# Minibinder replacements against a Shewanella DUF4375 protein

The target is a DUF4375 domain-containing protein from Shewanella.

Target sequence: MESLVDFIRLLSEHGRLATANQVIAIAGLELEIDDPEAAYLKLVEDIQYKDIKLMDGDSQSYFYSDRYIVDSYAKQWLGVNEGKLAFTMAEYIRRYSALGELVPEDNFSHAPYSLSTAELKLLPTQLGESSHCNDIAYQKGKDGAGYYYSLQHITSTYAQVLANHDPFEWSV

Starting design, a minibinder: FLEKLEKAIKLLSPEYREKVESAFSQSGDISSLSKKEIIMIAMSALVDASDETITTFLEALRS

Here is the predicted structure of the unmutated complex.
């Protein structure tokens, strides 16, 4: 039991989910448990392990520790692992727009999205073609950097002001 | 269990095999380590590996 918890926490420390297959492989070594839900229920019997969370995807379940991964980041990884990229990105953009902030397109070159330069160039078109992303807009600043926002929270006029923010402040 | 560990290490790419073997050489006598200690040393060395690589390694240990 302790090695299973340590494994889940190790992956979470490195910004990763543990898949149900990985958990079951370790649980089978020490506990002869072959069901992800049974492993989870066994873990949460002990209050020391209340940080362990189980998330269900369409194809499999995932484990993480909320000591290291907030639920919203775990949901981003779930969306990526389950092939729901456009919806996951839209939710990410909407969260920042609700705070009055644009999302630089380069954020999507990093985990969990890890888009290539070529994929980043196609992204505005791909989001515009998704029915779940009709509120998502794209604005280039005067420096050529691209930004995303949600029209639910930020007007296009204000997004233009924000995108043309002083490049010196962004580079400092 | 140690025989299964050796088989599991052989399934790794050369890069990850080297990382795992180096991690165990730094841990001292492998025969004195518990299963938990062995699993955690290996997983620390493999933490950047793909989900497929980690799963294959762990399933080989379980077999």
């Amino acid at each position: 039991m302790e090695s299973l918890v340590d494994f889940i926490r190790l992956l979470s420390e490195h910004g990763r989910l543990a898949t149900a297959n990985q958990v079951i492989a370790i649980a089978g070594l020490e506990l002869e448990i072959d069901d992800p839900e049974a492993a989870y229920l066994k873990l949460v019997e002990d209050i020391q392990y209340k940080d362990i969370k189980l998330m269900d995807g369409d194809s499999q379940s995932y484990f993480y520790s909320d000591r290291y991964i907030v639920d919203s980041y775990a949901k981003q990884w779930l969306g990526v692992n389950e092939g729901k990229l456009a919806f996951t990105m839209a939710e990410y953009i909407r969260r920042y727009s609700a705070l009055g902030e644009l999302v630089p397109e380069d954020n999507f070159s990093h985990a969990p999205y890890s888009l290539s330069t070529a994929e980043l160039k196609l992204l505005p078109t791909q989001l515009g073609e998704s029915s779940h992303c009709n509120d998502i807009a794209y604005q280039k600043g005067k420096d050529g950097a691209g930004y995303y926002y949600s029209l639910q929270h930020i007007t296009s006029t204000y997004a233009q002001v924000l995108a043309n923010h002083d490049p010196f402040e962004w580079s400092v | 269990f140690l025989e299964k560990l050796e088989k599991a290490i052989k399934l790794l790419s050369p890069e990850y095999r080297e990382k795992v073997e180096s991690a165990f050489s730094q841990s001292g006598d492998i025969s004195s380590l518990s299963k938990k200690e062995i699993i955690m040393i290996a997983m620390s060395a493999l933490v950047d590996a793909s989900d497929e690589t980690i799963t294959t390694f762990l399933e080989a240990l379980r077999s």

Nothing described here has been made or tested in a laboratory; the structures are models, and every effect on binding is a prediction.

## V47I

The starting design is the first baseline. The replacement of Val47 by Ile, in the binder loop between helices 3 and 4, is predicted to be harmless: the design scores level with the baseline, which stays as it is. Val47 rests against the target's His14, and its backbone hydrogen-bonds to the target's Arg16. Ile47 keeps both contacts and adds the target's Leu11. The likely reason for so small an effect is that one nonpolar side chain takes the place of another, slightly smaller one.

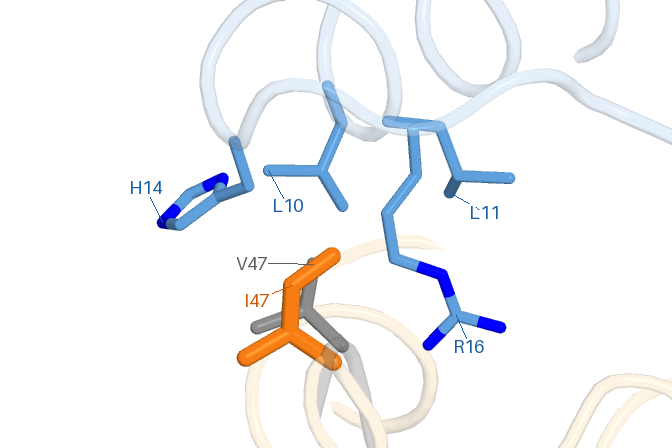
Close-up of V47I, with the old side chain in gray, the new one in orange and target residues Leu10, Leu11, His14 and Arg16 in blue. In every panel, a dashed line is a polar contact in that particular model; the text goes by what most predictions agree on, which may be fewer bonds.

## K36H/R62A

This design changes Lys36 on binder helix 3 to His and Arg62 near the end of helix 4 to Ala. Together the two replacements are predicted to improve binding, and the design becomes the new baseline.

Lys36 sits against the target's Glu2 and Ser3 and forms salt bridges with Glu2 and Asp6. His36 gives up those salt bridges, but it touches Glu2, Ser3 and Asp6 and hydrogen-bonds to the last two. At the other site, Arg62 lies along the target's Ala25, Gly28 and Leu29; Ala62 still meets Ala25 and Leu29. A small nonpolar side chain probably suits that nonpolar patch better than a charged one. Since the two replacements arrive together, the gain cannot be divided between them.

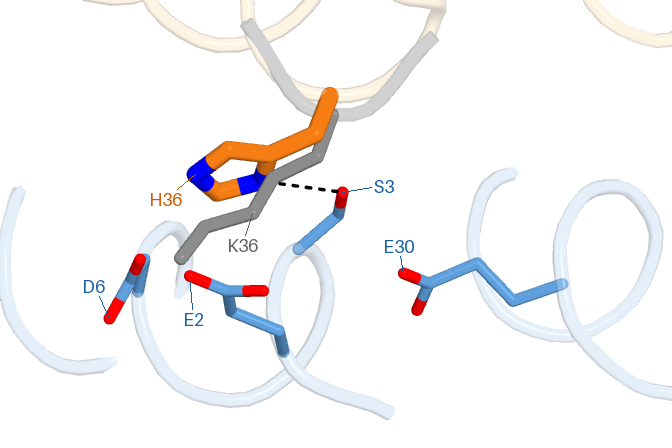
Close-up of K36H beside target residues Glu2, Ser3, Asp6 and Glu30.

## A49L/D51A/E59D

Here Ala49 in the loop becomes Leu, while Asp51 at the start of helix 4 becomes Ala and Glu59 further along that helix becomes Asp. The design scores below the baseline and is set aside.

The clearest change is at position 51. Asp51 forms a salt bridge with the target's Arg16, touches Thr19, and reaches Gln22 with both its side chain and its backbone. Ala51 keeps only the backbone hydrogen bond to Gln22. Losing a negative charge opposite a positive one is a plausible reason for the drop, though the replacement is not tested alone. Leu49 retains the backbone hydrogen bond to Arg16 that Ala49 makes. At position 59, a slight contact with the target's Asn21 and Ala25 shrinks to Ala25 only. Elsewhere, the side chain of His36 gains a hydrogen bond to the backbone of the target's Ser3, which does not rescue the design.

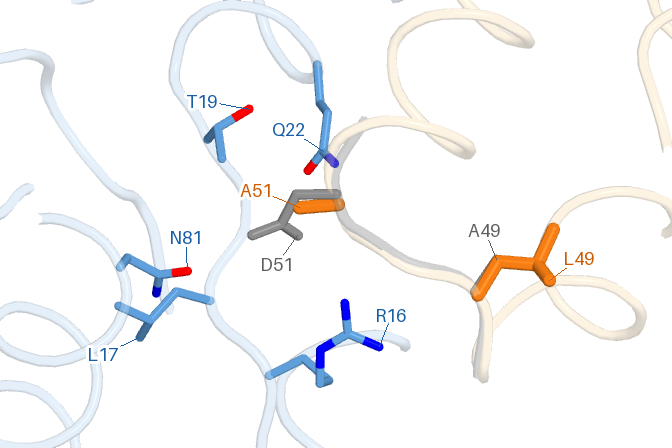
Close-up of D51A and A49L, with target residues Arg16, Leu17, Thr19, Gln22 and Asn81.

## V47I, on the current baseline

The loop replacement of Val47 by Ile is tried again, now with His36 and Ala62 in place. It is again predicted to be harmless, with no clear gain or loss, so Val47 stays. The contacts repeat as well: Val47 touches the target's His14, Ile47 touches Leu11 and His14, and either residue's backbone hydrogen-bonds to Arg16. The extra nonpolar contact is probably too small to matter much by itself.

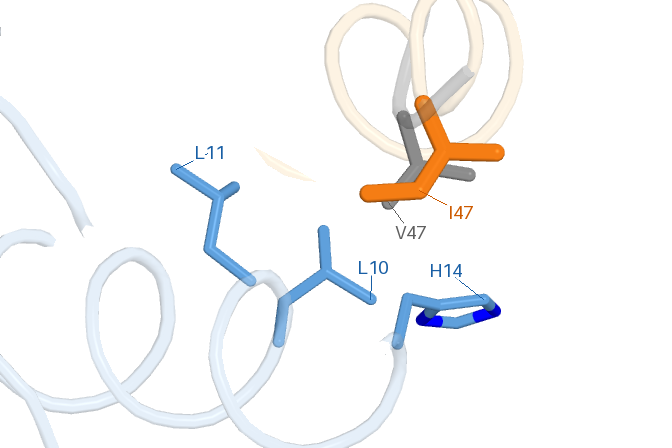
Close-up of V47I near target residues Leu10, Leu11 and His14.

## E59F

Glu59, on binder helix 4, is replaced by Phe. The design scores about level with the baseline, and Glu59 is kept. The original side chain only grazes the target's Asn21 and Ala25, whereas Phe59 lies firmly against both. More contact therefore brings no clear predicted benefit. One possible reason is that Asn21 is polar and offers little to an aromatic ring.

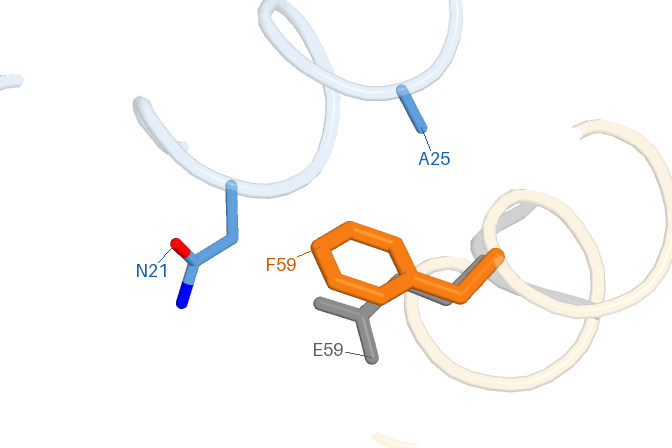
Close-up of E59F with target residues Asn21 and Ala25.

## E59D

The same position now takes Asp, which keeps the negative charge on a shorter side chain. This replacement too is predicted to be harmless, and the baseline does not change. Glu59 lightly meets the target's Asn21 and Ala25; Asp59 reaches only Ala25, and just as lightly. A contact this slight probably contributes little in the first place. The result also makes E59D an unlikely cause of the loss seen with A49L/D51A/E59D, which leaves A49L and D51A as the likelier sources.

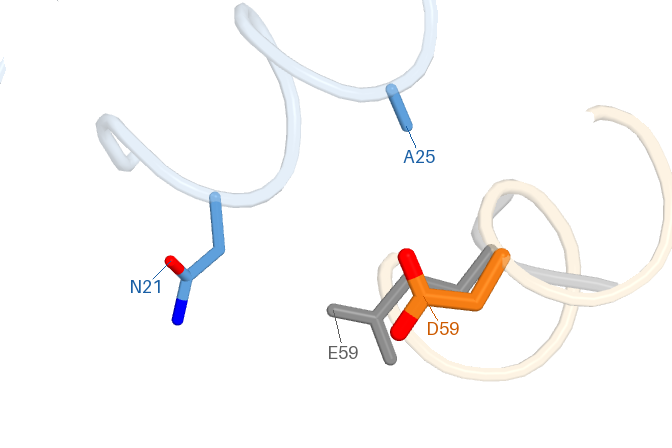
Close-up of E59D with target residues Asn21 and Ala25.

## S50M/L58F

Ser50 in the loop becomes Met, and Leu58 in the middle of the helix 4 contact surface becomes Phe. The pair is predicted to be strongly harmful, scoring far below the baseline, and is not carried forward.

Leu58 touches the target's Phe7, Gln22 and Ile26. Phe58 holds on to Phe7 and Ile26 but loses Gln22, perhaps because the larger aromatic side chain fits less well in the same space. Position 50 has only a faint contact with Arg16 before and after. Meanwhile binder Ile39 gains the target's Leu29, and Met43 gains Leu10 and Leu11. These contacts do not explain so large a drop, and the pair leaves open which replacement matters more.

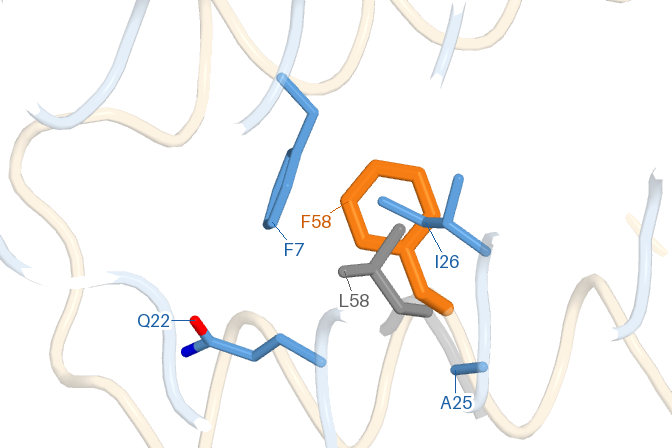
Close-up of L58F with target residues Phe7, Gln22, Ala25 and Ile26.

## I39V/A49V/E59A

Three side chains are trimmed or reshaped: Ile39 on helix 3 to Val, Ala49 in the loop to Val, and Glu59 on helix 4 to Ala. The combination is predicted to impair binding, and the baseline stands.

Little changes at the interface. Ile39 lightly touches the target's Ser3 and Leu29, and Val39 lightly touches Ile26 and Leu29. Val49 keeps the backbone hydrogen bond to Arg16. Ala59 loses the faint touch on Asn21 but keeps the one on Ala25. The contacts do not explain the loss, and no single replacement can be blamed.

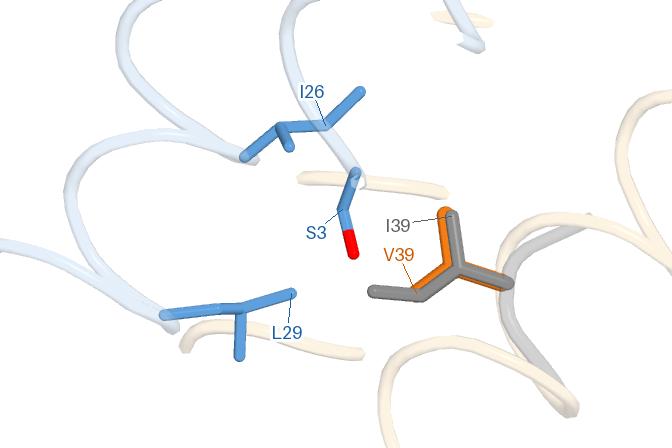
Close-up of I39V with target residues Ser3, Ile26 and Leu29.

## F1R/L58A/A62I

Phe1, at the binder's flexible start, becomes Arg; on helix 4, Leu58 becomes Ala and Ala62 becomes Ile. This design scores below the baseline and is dropped.

Phe1 rests on the target's Leu29, while Arg1 has no lasting contact. Leu58 touches Phe7, Gln22 and Ile26; Ala58 only grazes Ala25 and Ile26. Ile62 meets Ala25 and Leu29, just as Ala62 does. The likeliest reason for the loss is the nonpolar contact given up at positions 1 and 58, though the design does not show how much each one counts.

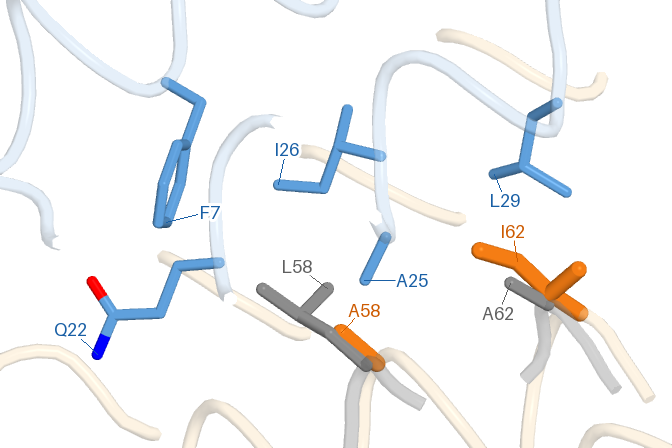
Close-up of L58A and A62I with target residues Phe7, Gln22, Ala25, Ile26 and Leu29.

## M40K/V47E

Two nonpolar side chains give way to charged ones: Met40 on helix 3 to Lys, and Val47 in the loop to Glu. The design is predicted to be strongly harmful, falling far below the baseline, which is retained.

Met40 lies against the target's Asp6, Phe7 and Leu10, and Val47 against His14. With both replacements in place the model no longer settles on a dependable arrangement, so the new contacts cannot be read. A reasonable inference is that charged groups are poorly matched to the nonpolar surface around Phe7, Leu10 and Leu11. Which of the two does more damage is unknown.

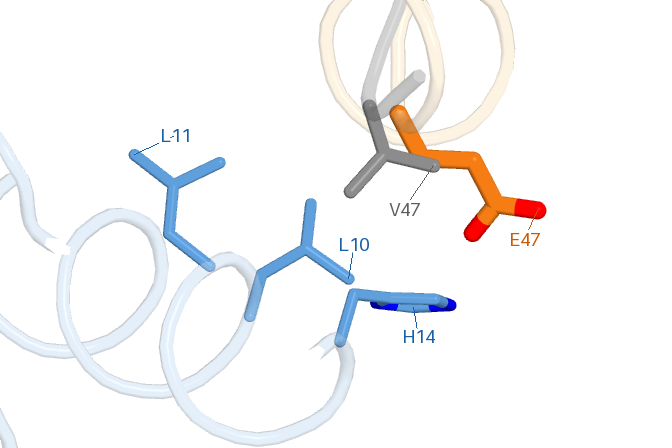
Close-up of V47E near target residues Leu10, Leu11 and His14.

## H36K/L58W/A62H

This design returns position 36 on helix 3 to Lys, and on helix 4 puts Trp at 58 and His at 62. It scores far below the baseline and is rejected.

In the baseline, His36 contacts the target's Glu2, Ser3 and Asp6, Leu58 contacts Phe7, Gln22 and Ile26, and Ala62 contacts Ala25 and Leu29. The model gives no trustworthy placement for the new design, so what replaces those contacts is unclear. Lys36 was present in the starting design, which makes it an unlikely sole cause. The bulk of Trp58 or the polarity of His62 may be at fault, but the two are not separated.

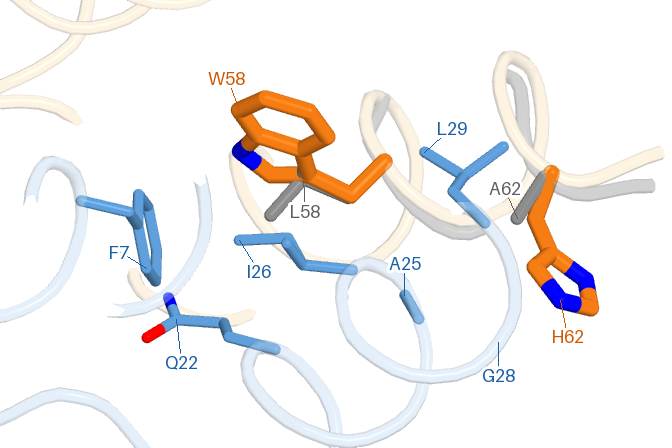
Close-up of L58W and A62H with target residues Phe7, Gln22, Ala25, Ile26, Gly28 and Leu29.

## F1Q/M40L

Phe1 at the binder's start becomes Gln, and Met40 on helix 3 becomes Leu. Together they are predicted to be harmless; the score barely moves and the baseline is unchanged.

Gln1 loses the contact that Phe1 makes with the target's Leu29. Leu40 still touches Asp6 but no longer Phe7 or Leu10, while the neighboring Ile39 gains Ile26. That new nonpolar contact may partly make up for those lost. Leu40 also keeps the position nonpolar, unlike the Lys tried there before.

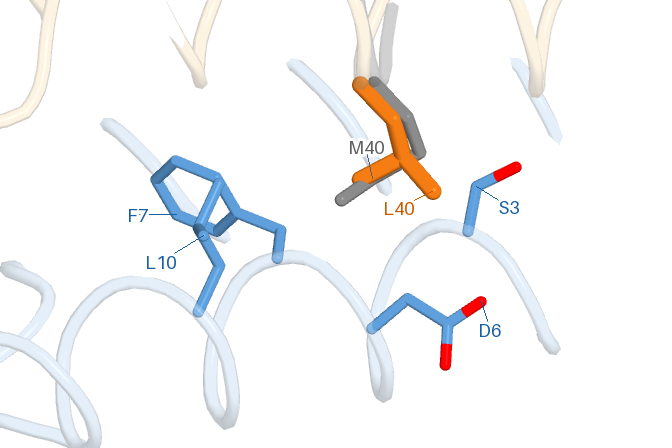
Close-up of M40L with target residues Ser3, Asp6, Phe7 and Leu10.

## H36Y

His36, on helix 3, is replaced by Tyr. The design scores about the same as the baseline, and His36 stays. Both side chains touch the target's Glu2, Ser3 and Asp6. His36 hydrogen-bonds to Ser3 and Asp6, Tyr36 to Asp6 only. Both are aromatic and able to hydrogen-bond, which probably explains why they are nearly interchangeable here.

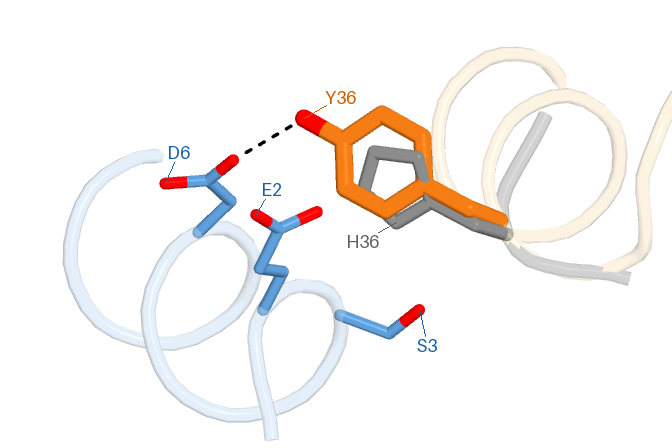
Close-up of H36Y with target residues Glu2, Ser3 and Asp6.

## I39V/L61P/A62L

Ile39 on helix 3 becomes Val, and near the end of helix 4 Leu61 becomes Pro and Ala62 becomes Leu. The design is predicted to be strongly harmful, and the baseline holds.

The contacts change only modestly. Position 39 goes from grazing the target's Ser3 and Leu29 to grazing Ile26. Leu61's faint touch on Leu29 disappears, and Leu62 meets Leu29 but not Ala25. Proline is well known to disrupt helices, so L61P is a natural suspect, but the design does not isolate it.

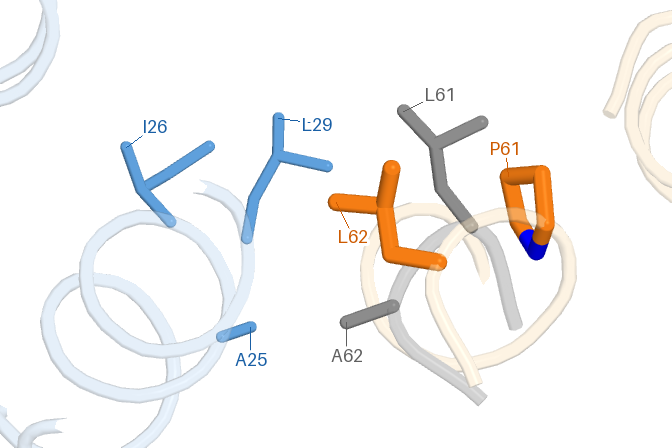
Close-up of A62L and L61P with target residues Ala25, Ile26 and Leu29.

## K35Q

Lys35, at the start of helix 3, is replaced by Gln. This single replacement is predicted to improve binding, and Gln35 enters the baseline. Lys35 has no lasting contact with the target, whereas Gln35 lightly touches Leu29 and Glu30. An uncharged side chain may sit more easily beside Leu29, but contacts this light explain the gain only in part.

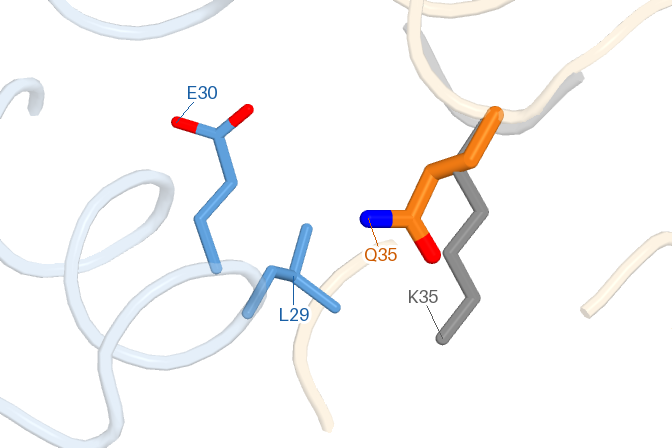
Close-up of K35Q with target residues Leu29 and Glu30.

## F1M/V47I/E59Q

Phe1 at the binder's start becomes Met, Val47 in the loop becomes Ile, and Glu59 on helix 4 becomes Gln. The combination is predicted to be helpful; it scores above the baseline and replaces it.

Ile47 now touches the target's Leu10, Leu11 and His14, where Val47 touches only His14, and the backbone hydrogen bond to Arg16 remains. Met1 brushes Leu29 more lightly than Phe1 does, Gln59 keeps the same faint contacts with Asn21 and Ala25, and Met40 loses Phe7. Added nonpolar contact at position 47 may contribute, yet V47I was neutral in both earlier tests by itself. The gain therefore belongs to the set, and its source remains open.

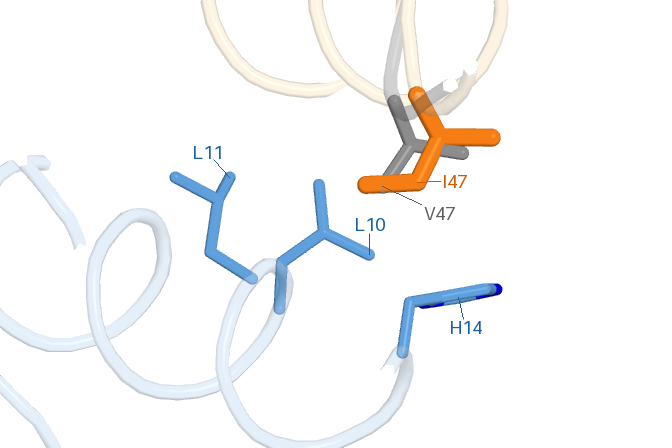
Close-up of V47I with target residues Leu10, Leu11 and His14.

## The final design

The last baseline is the best design overall, and it is predicted to bind far better than the starting design. It carries F1M, K35Q, K36H, V47I, E59Q and R62A.

Final design: MLEKLEKAIKLLSPEYREKVESAFSQSGDISSLSQHEIIMIAMSALIDASDETITTFLQALAS

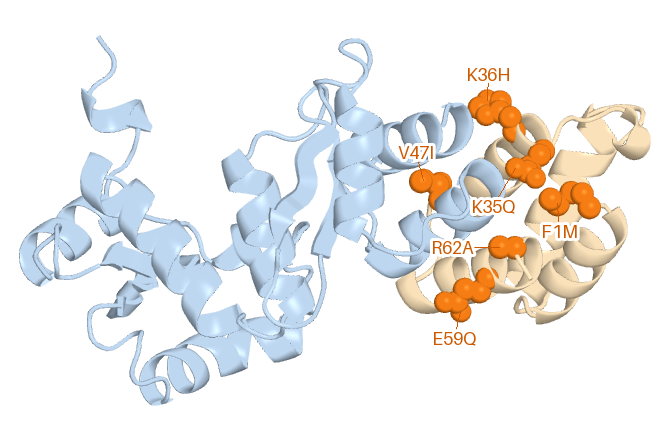
The whole final complex, with the target in pale blue, the binder in pale orange and the side chains that differ from the start as orange spheres.

## What this target wants from a binder

The predictions favor a binder that lays two helices and the loop between them across a mostly nonpolar surface with charged and polar residues at its edges.

At the center, the target's Phe7, Leu10, Leu11 and Ile26 call for nonpolar side chains of the right size. Leu58 is the one to keep: Phe, Ala and Trp there all appear in designs that lose, though always with other replacements. Position 40 accepts Met or, alongside F1Q, Leu. Position 47 accepts Val or Ile. Charge at these last two positions is best avoided, since M40K/V47E fails badly as a pair. Met43 and Ile54 also touch Phe7, but neither is varied.

At one edge, the target's Glu2, Ser3 and Asp6 favor a side chain at position 36 that can hydrogen-bond. His and Tyr score alike; Lys offers salt bridges instead, and its comparison with His is always mixed with other changes. At the other edge, Arg16 and Gln22 favor Asp at position 51, although its loss is tested only in company. The backbone hydrogen bonds from positions 47 and 49 to Arg16 survive most replacements, so keeping them is not enough to secure a good score.

Near Ala25 and Leu29, small, nonpolar Ala62 appears in the best design, while Ile, His and Leu there occur only in losing combinations. Gln at position 35 is favored over Lys on direct evidence. Position 59 is forgiving, with Phe and Asp each neutral alone. Proline within helix 4 is a risk best avoided. Finally, extra contact is no guarantee of a better prediction: E59F gains contact without gaining score, so a new contact is best judged together with the fit around it.